Q: What are the two sequences?

A: The target is a Fido domain-containing protein from Nitrosotenuis: MQEIRYIDRQRIIDINKKIIRLWNARHTDRLESVNVGTDRIDGVLQIVVSAGNDLPFENMIIEKAAYLVGGLAWAQAFSGGNKRTAVLSCSLFLSQNGHRLNIPDDENPQLRQLLYDIQEERSEINRQIIEKIILYITKHISVV

The starting design is a 73-residue minibinder: RRRRRRRAAWLSMSISEKHQLALEYGSMTDEEYDAAFDAMTADMTPEEREEAEEDALEYLLDAVLRIIPDDRP

Modelled complex:
Amino acid sequence: MQEIRYIDRQRIIDINKKIIRLWNARHTDRLESVNVGTDRIDGVLQIVVSAGNDLPFENMIIEKAAYLVGGLAWAQAFSGGNKRTAVLSCSLFLSQNGHRLNIPDDENPQLRQLLYDIQEERSEINRQIIEKIILYITKHISVV
Amino acid sequence: RRRRRRRAAWLSMSISEKHQLALEYGSMTDEEYDAAFDAMTADMTPEEREEAEEDALEYLLDAVLRIIPDDRP
């Protein structure tokens, strides 16, 4: 079985720090601070490790990617930039595993809406929304 | 003049191209970014380098904002 390269907690935190730094460079009157819920990130990463392990490799990485992006958006471990951090973390995970997520101009609102939708249920990650994210990624992924 | 040409080329980029730029930035450690920036600006004056850094940060922010333009916590 091919070996999966996982993104770790520190990389996700570093991505968020970069997003906040960029934001603060443009919004000096509304500075965001970096506030990190590391337990929430770890919870998402445990779900990603467990997801899709009985699927063929292509389907397995898509399942894991969907839980990574959906899980990070859902968990809201950061004070800001949660959705952007989730998307970049997902893209990096796919890139480390030989794939590229292509977000076309006319499908960007769809991805955005799915990430808002998954945040609506706070008690658990909504599997039905994850399934829609899986379909989105499947439609827009390519082999590198 | 280079700044103006860069902004014109930037405005013509698709969201997919901006997403790839944001991914490349996000994939770097701070050390890797600094080394790449230093290499790219090696023959610049301190004033030119400061302006180049401000332009790069603005460019990267816009790339990130275009992925999810209405990101609220």

Q: Where do they meet?

A: The binder's second and fourth helices lie against target helices bearing Lys18, Ile19, Leu22, Val87, Leu88 and Ser91, and alongside the target's Leu101 to Asp105 stretch. The binder's tail loop reaches target Lys83, Arg84 and Arg112. All structures here, and all verdicts on binding, are computed rather than measured.

Q: What does Ile68Glu, in the binder's tail, do in the first round?

A: Predicted binding is far weaker, with no reliable pose. Ile68 rests against target Lys83, Val87 and Arg112. Despite the positive charges nearby, the spot probably needs nonpolar contact with valine and the stems of those long side chains.

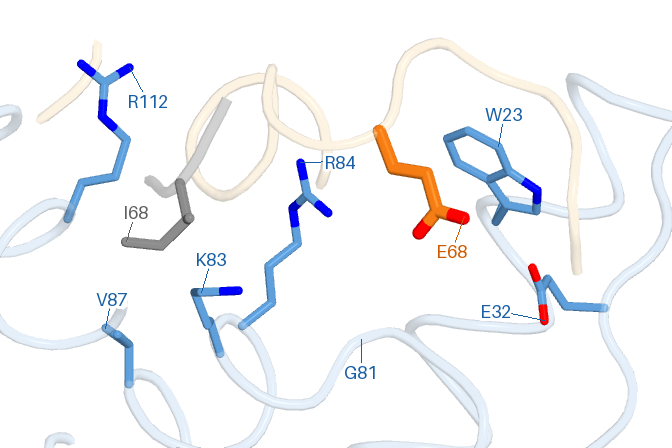
Ile68Glu is overlaid on the earlier pose near target Lys83, Arg84, Val87 and Arg112, with the old side chain gray, the new orange and target residues blue. Here and below, any dashes link polar atoms that lie close in one sampled model; the text counts only contacts that most of the models share.

Q: And Ser16Tyr, in the second helix?

A: Computed binding drops sharply, and the binder cannot be placed confidently. Ser16 makes a backbone-to-backbone hydrogen bond with target Ile103, an approach that may be too close for a bulky ring.

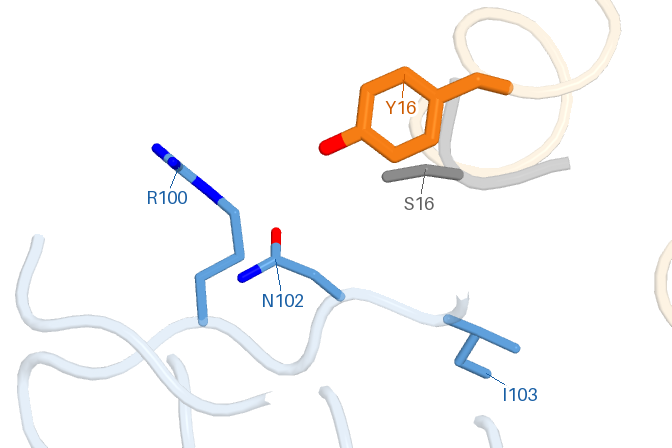
Ser16Tyr is overlaid on the earlier pose beside target Arg100, Asn102 and Ile103.

Q: How does Leu60Met fare in the fourth helix?

A: It comes out far behind in the prediction, without a trustworthy pose. Leu60 touches target Leu22. Methionine is also nonpolar, so that contact does little to explain the loss.

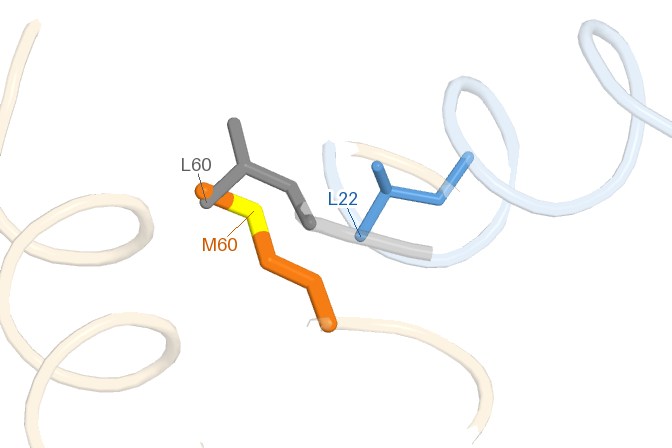
Leu60Met is shown with target Leu22.

Q: What about Tyr25Arg, in the second helix?

A: The modelled interaction gets much weaker, and the pose is uncertain. Tyr25 lies against target Lys18 and Leu22. Arginine likely loses the ring's broad contact while bringing positive charge near the lysine.

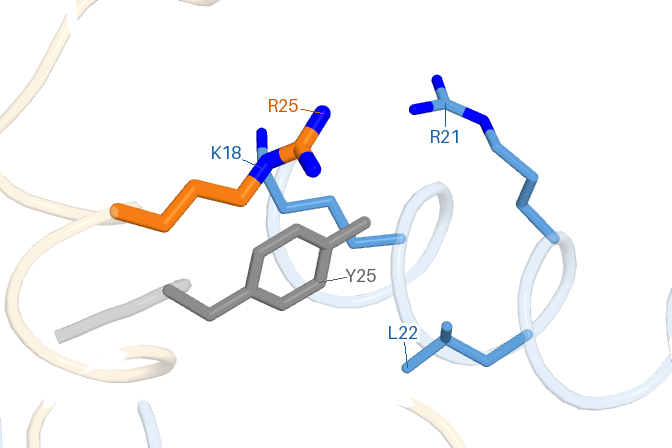
Tyr25Arg is overlaid on the earlier pose near target Lys18, Arg21 and Leu22.

Q: Back at binder position 16, what does Ser16Thr do?

A: It is predicted to be very harmful, leaving no dependable pose. Threonine adds just a methyl group, but branching beside the backbone may disturb the helix or its hydrogen bond to target Ile103.

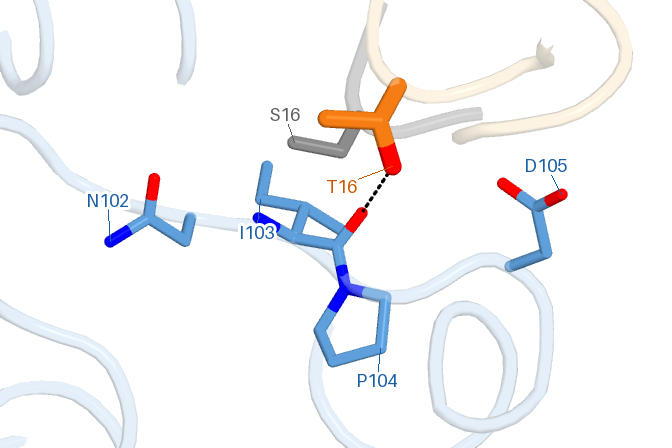
Ser16Thr is shown beside target Asn102 through Asp105.

Q: And Tyr25His?

A: Computed binding goes far down, again with placement unresolved. Histidine keeps a ring, but a smaller, more polar one, which presumably covers target Lys18 and Leu22 less well.

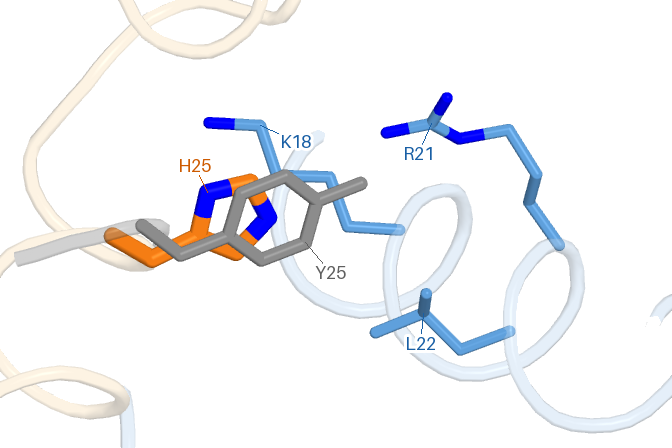
Tyr25His is shown with target Lys18, Arg21 and Leu22.

Q: The next round combines Ile15Leu and Gly26Ala, in the second helix, with Val64Leu in the fourth. What happens?

A: Predicted binding is stronger, and this becomes the baseline. Binder residue 15 moves from target Asp105 to Ile103, and Ala26 settles against target Ile15, which glycine only grazed. Leu64 retains target Ile19 and Leu22, adding Leu88 and a backbone hydrogen bond to Arg84. Fuller nonpolar packing may outweigh a lost salt bridge between binder Asp70 and target Arg112, but no single edit can be credited.

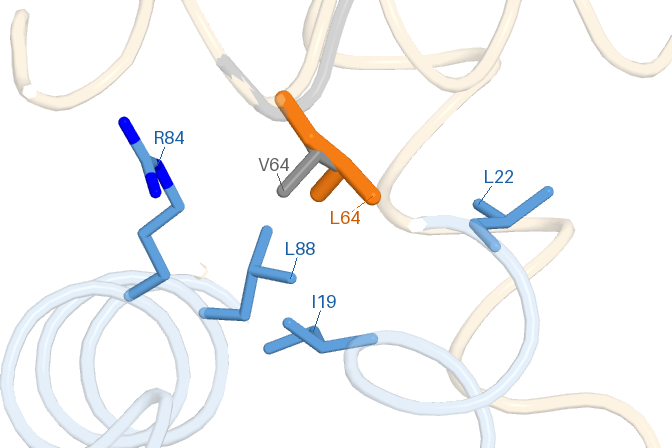
Val64Leu is shown among target Ile19, Leu22, Arg84 and Leu88.

Q: On that baseline, what does Ser16Asn do?

A: It comes out ahead in the prediction and is kept. Serine by now only skims target Asn102 and Ile103, whereas asparagine presses against Asn102 and hydrogen-bonds to the Ile103 backbone. Its compact amide seems to offer polar reach without tyrosine's bulk or threonine's branching near the backbone.

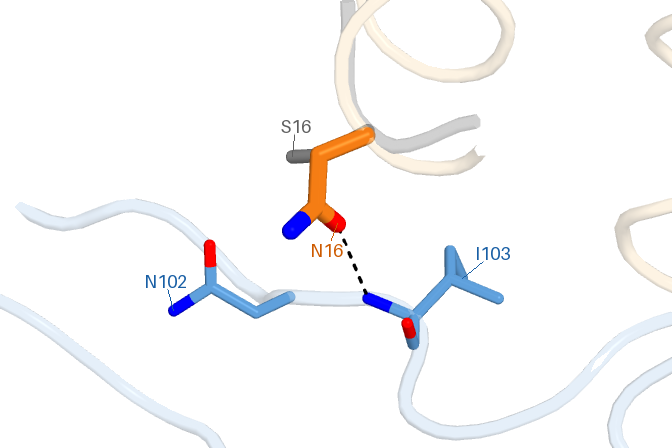
Ser16Asn is shown with target Asn102 and Ile103.

Q: What about Arg66Glu, in the fourth helix?

A: Computed binding goes up, so the edit is carried forward. Arg66's salt bridge to target Asp106 and backbone bond to Glu107 give way to a backbone hydrogen bond with target Asn108. Binder Leu15 also gains a hydrogen bond to target Asp105, and binder Asn16 one to target Asn102. The benefit may lie in this resettling, since charge alone would favor arginine.

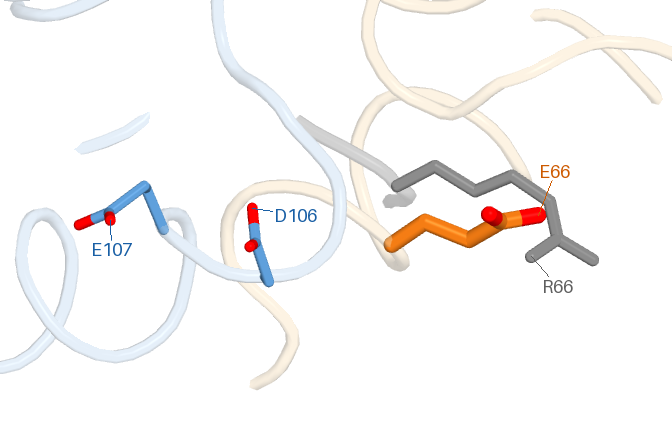
Arg66Glu is shown near target Asp106 and Glu107.

Q: How does Tyr25Leu compare?

A: Predicted binding is much weaker. Leucine loses target Leu22 and scarcely reaches Lys18, while binder Ala26 and Leu64 lose contact with target Ile15 and Ile19, respectively. Taken with arginine and histidine, this suggests the position needs a large aromatic face.

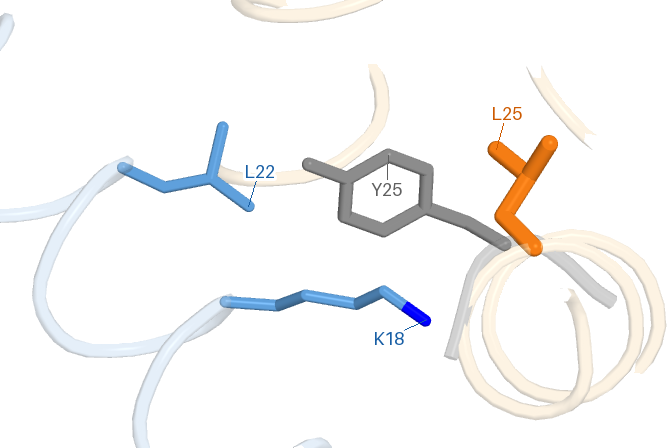
Tyr25Leu is shown with target Lys18 and Leu22.

Q: And Pro69Glu, in the tail?

A: The modelled interaction weakens greatly. Pro69 leans on target Arg112 and makes a backbone hydrogen bond to Arg84, but glutamate hardly meets either. Binder Glu58 and Asp62 also release target Arg26. Proline's rigidity probably holds the loop in a useful shape.

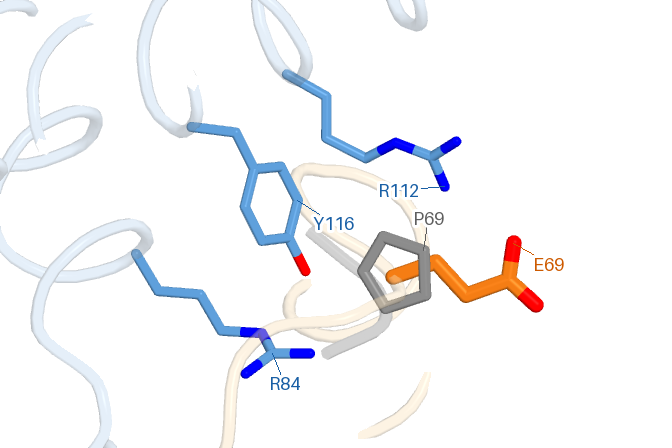
Pro69Glu is shown near target Arg84, Arg112 and Tyr116.

Q: What does Ile68Phe do next door?

A: It falls behind in the prediction. The ring keeps isoleucine's contacts with target Lys83, Arg84, Val87 and Arg112 and adds Leu115. However, binder Pro69 loses its bond to target Arg84, and binder Glu58 its bond to target Arg26, so the extra bulk may unsettle the fit.

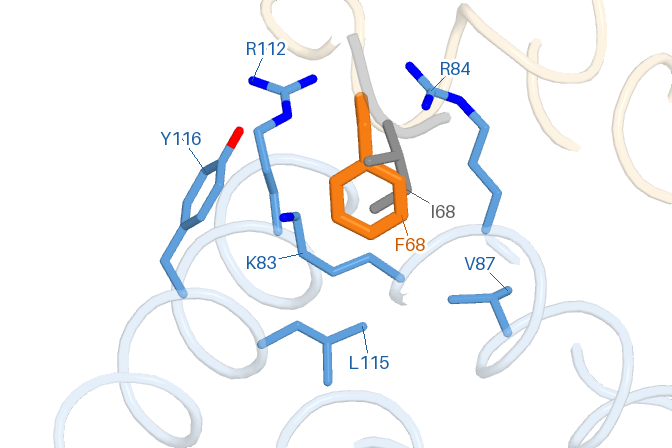
Ile68Phe is shown among target Lys83, Arg84, Val87, Arg112, Leu115 and Tyr116.

Q: What comes of Ser14Ile, Leu15Arg and Leu60Gln together?

A: Computed binding falls steeply, and the pose shifts. Ser14, a loop residue, only brushes target Asp105, and Ile14 has no stable partner. Arg15 gives up leucine's hold on target Asp105 and Asn108, Gln60 nearly leaves target Leu22, and binder Asn16 loses its hydrogen bonds. Making two leucines polar is a plausible cause, though the edits cannot be separated.

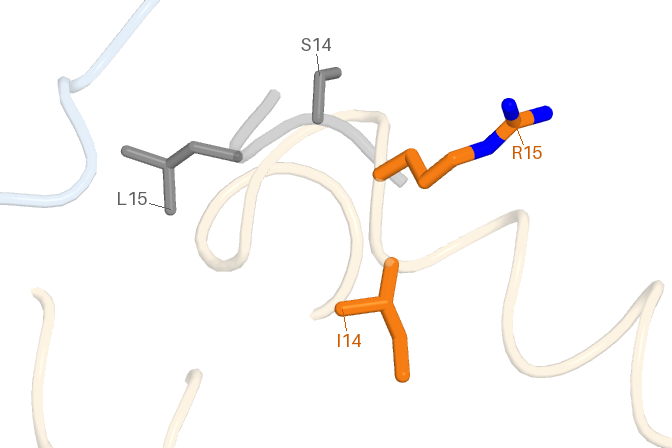
Leu15Arg and Ser14Ile are shown with the old binder overlaid on the new pose and no target residue close enough to draw.

Q: And Ile67Leu, in the fourth helix?

A: It is predicted to be helpful and joins the baseline. Leucine preserves the backbone hydrogen bond to target Asn108 and adds contact with target Ile103. Its branch sits farther from the backbone, which may help it reach that nonpolar neighbor, although some packing on target Val87 and Leu88 disappears elsewhere.

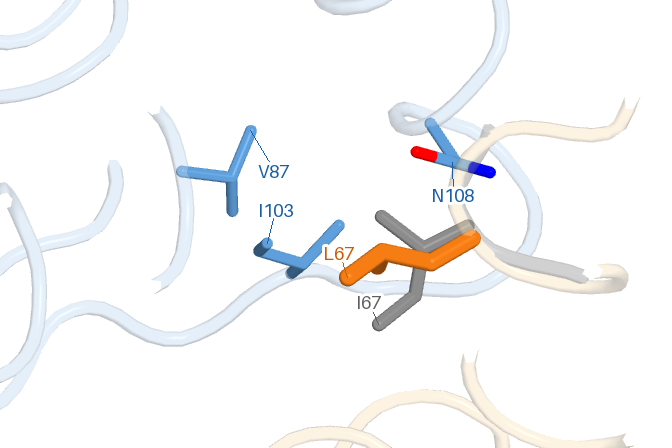
Ile67Leu is shown with target Val87, Ile103 and Asn108.

Q: What about His19Val and Gln20Met, in the second helix, with Pro73Gln at the tail's tip?

A: Predicted binding is weaker. Val19 loses histidine's hydrogen bond to target Ser91 and its contact with Ile103. Met20 still touches target Arg100 but cannot keep glutamine's bond to the Leu101 backbone. Gln73 stays on target Gln76 without proline's backbone bond to Asn82. Every edit costs a hydrogen bond, so any could contribute.

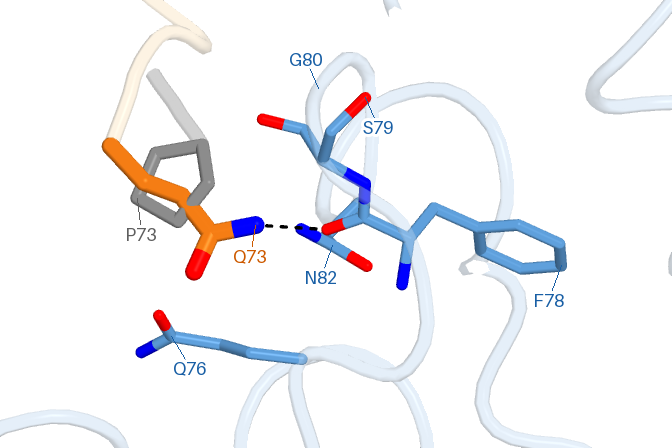
Pro73Gln is shown near target Gln76, Phe78, Ser79, Gly80 and Asn82.

Q: How does Leu15Ala fare?

A: Computed binding goes down. Alanine still touches target Asp105 but loses the backbone hydrogen bond to it and the contact with Asn108. Binder Leu67 also loses its bond to target Asn108, suggesting that leucine's bulk at 15 supports this corner.

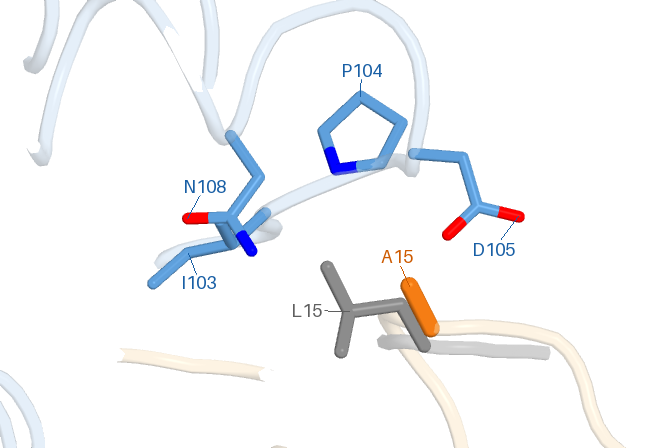
Leu15Ala is shown beside target Ile103, Pro104, Asp105 and Asn108.

Q: What happens with Leu60His, Leu64Arg and Ile68Val?

A: The trio comes out far behind in the prediction, with no convincing pose. In the baseline, Leu60 meets target Leu22, Leu64 meets target Ile19, and Ile68 meets target Lys83, Arg84 and Arg112. Polar side chains likely suit the first two spots poorly, and valine offers less surface, but their separate effects are unknown.

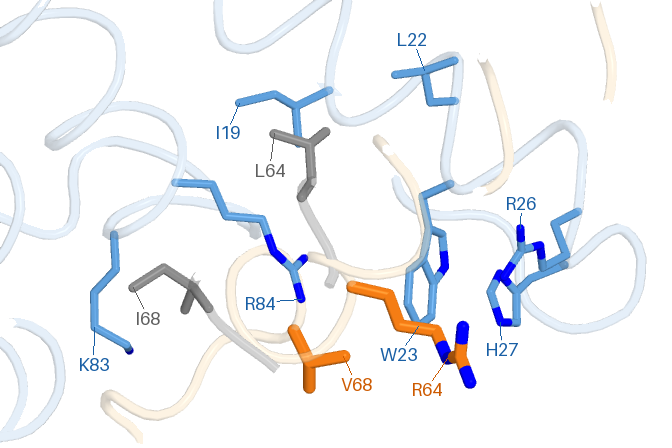
Ile68Val and Leu64Arg are overlaid on the earlier pose near target Ile19, Leu22, Trp23, Arg26, Lys83 and Arg84.

Q: And Ala22Arg in the second helix, with Leu65Phe and Glu66Lys in the fourth?

A: The modelled interaction gets far weaker. Arg22 and Phe65 reach target Leu88 and Trp23, respectively, where their predecessors made little contact. Yet Lys66 loses the backbone bond to target Asn108, binder Leu15 loosens from target Asp105 and Asn108, and binder Leu57 leaves target Leu22. The new contacts may displace more useful ones, though no edit can be singled out.

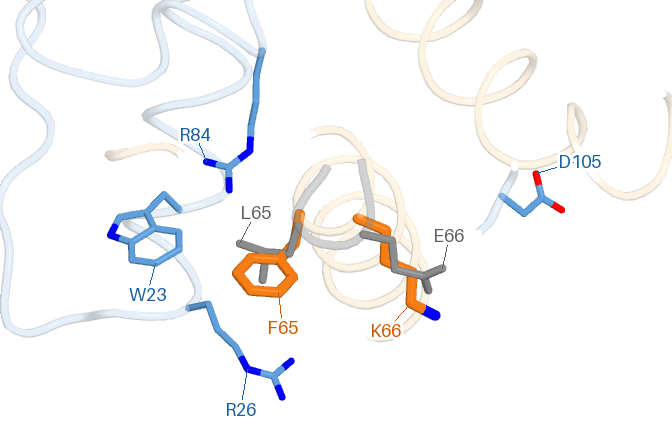
Leu65Phe and Glu66Lys are shown with target Trp23, Arg26, Arg84 and Asp105.

Q: Which design is best overall?

A: The baseline carrying Ile15Leu, Ser16Asn, Gly26Ala, Val64Leu, Arg66Glu and Ile67Leu. Its predicted binding is far stronger than the start's, with a confidently modelled interface: RRRRRRRAAWLSMSLNEKHQLALEYASMTDEEYDAAFDAMTADMTPEEREEAEEDALEYLLDALLELIPDDRP

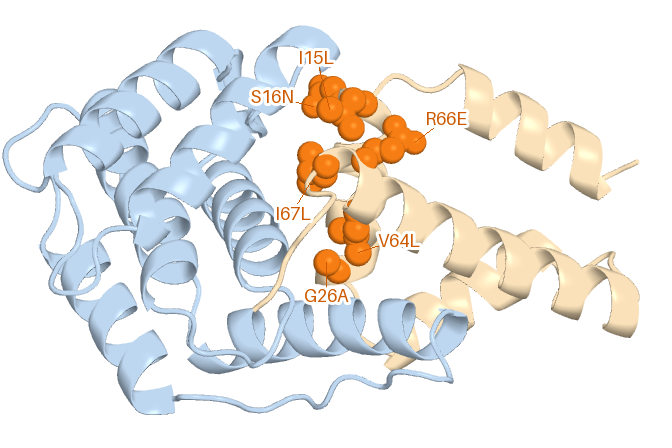
The final complex shows the target in pale blue, the binder in pale orange and side chains that differ from the start as orange spheres.

Q: What does this target want from a binder?

A: The predictions favor nonpolar cover for target Ile19 and Leu22, from binder leucines 57, 60, 61 and 64, with Tyr25's aromatic face across target Lys18 and Leu22. Around target Ile103 to Asn108, they favor leucines at binder 15 and 67, and glutamate over arginine at 66. Hydrogen-bonding side chains suit binder 16, 19 and 20: asparagine for target Asn102 and Ile103, histidine for Ser91, and glutamine for Leu101.

The tail does best in the models with Ile68 and rigid Pro69 against target Arg84 and Arg112. Binder Asp30, Asp62 and Asp71 pair with target Lys18 and Arg21, Arg26, and Lys83, respectively, though none is tested by an edit.

The predictions argue against tyrosine or threonine at binder 16, shrinking Leu15, replacing Tyr25 or Leu60, enlarging Ile68, and putting glutamate at 68 or 69 merely because positive target residues lie nearby.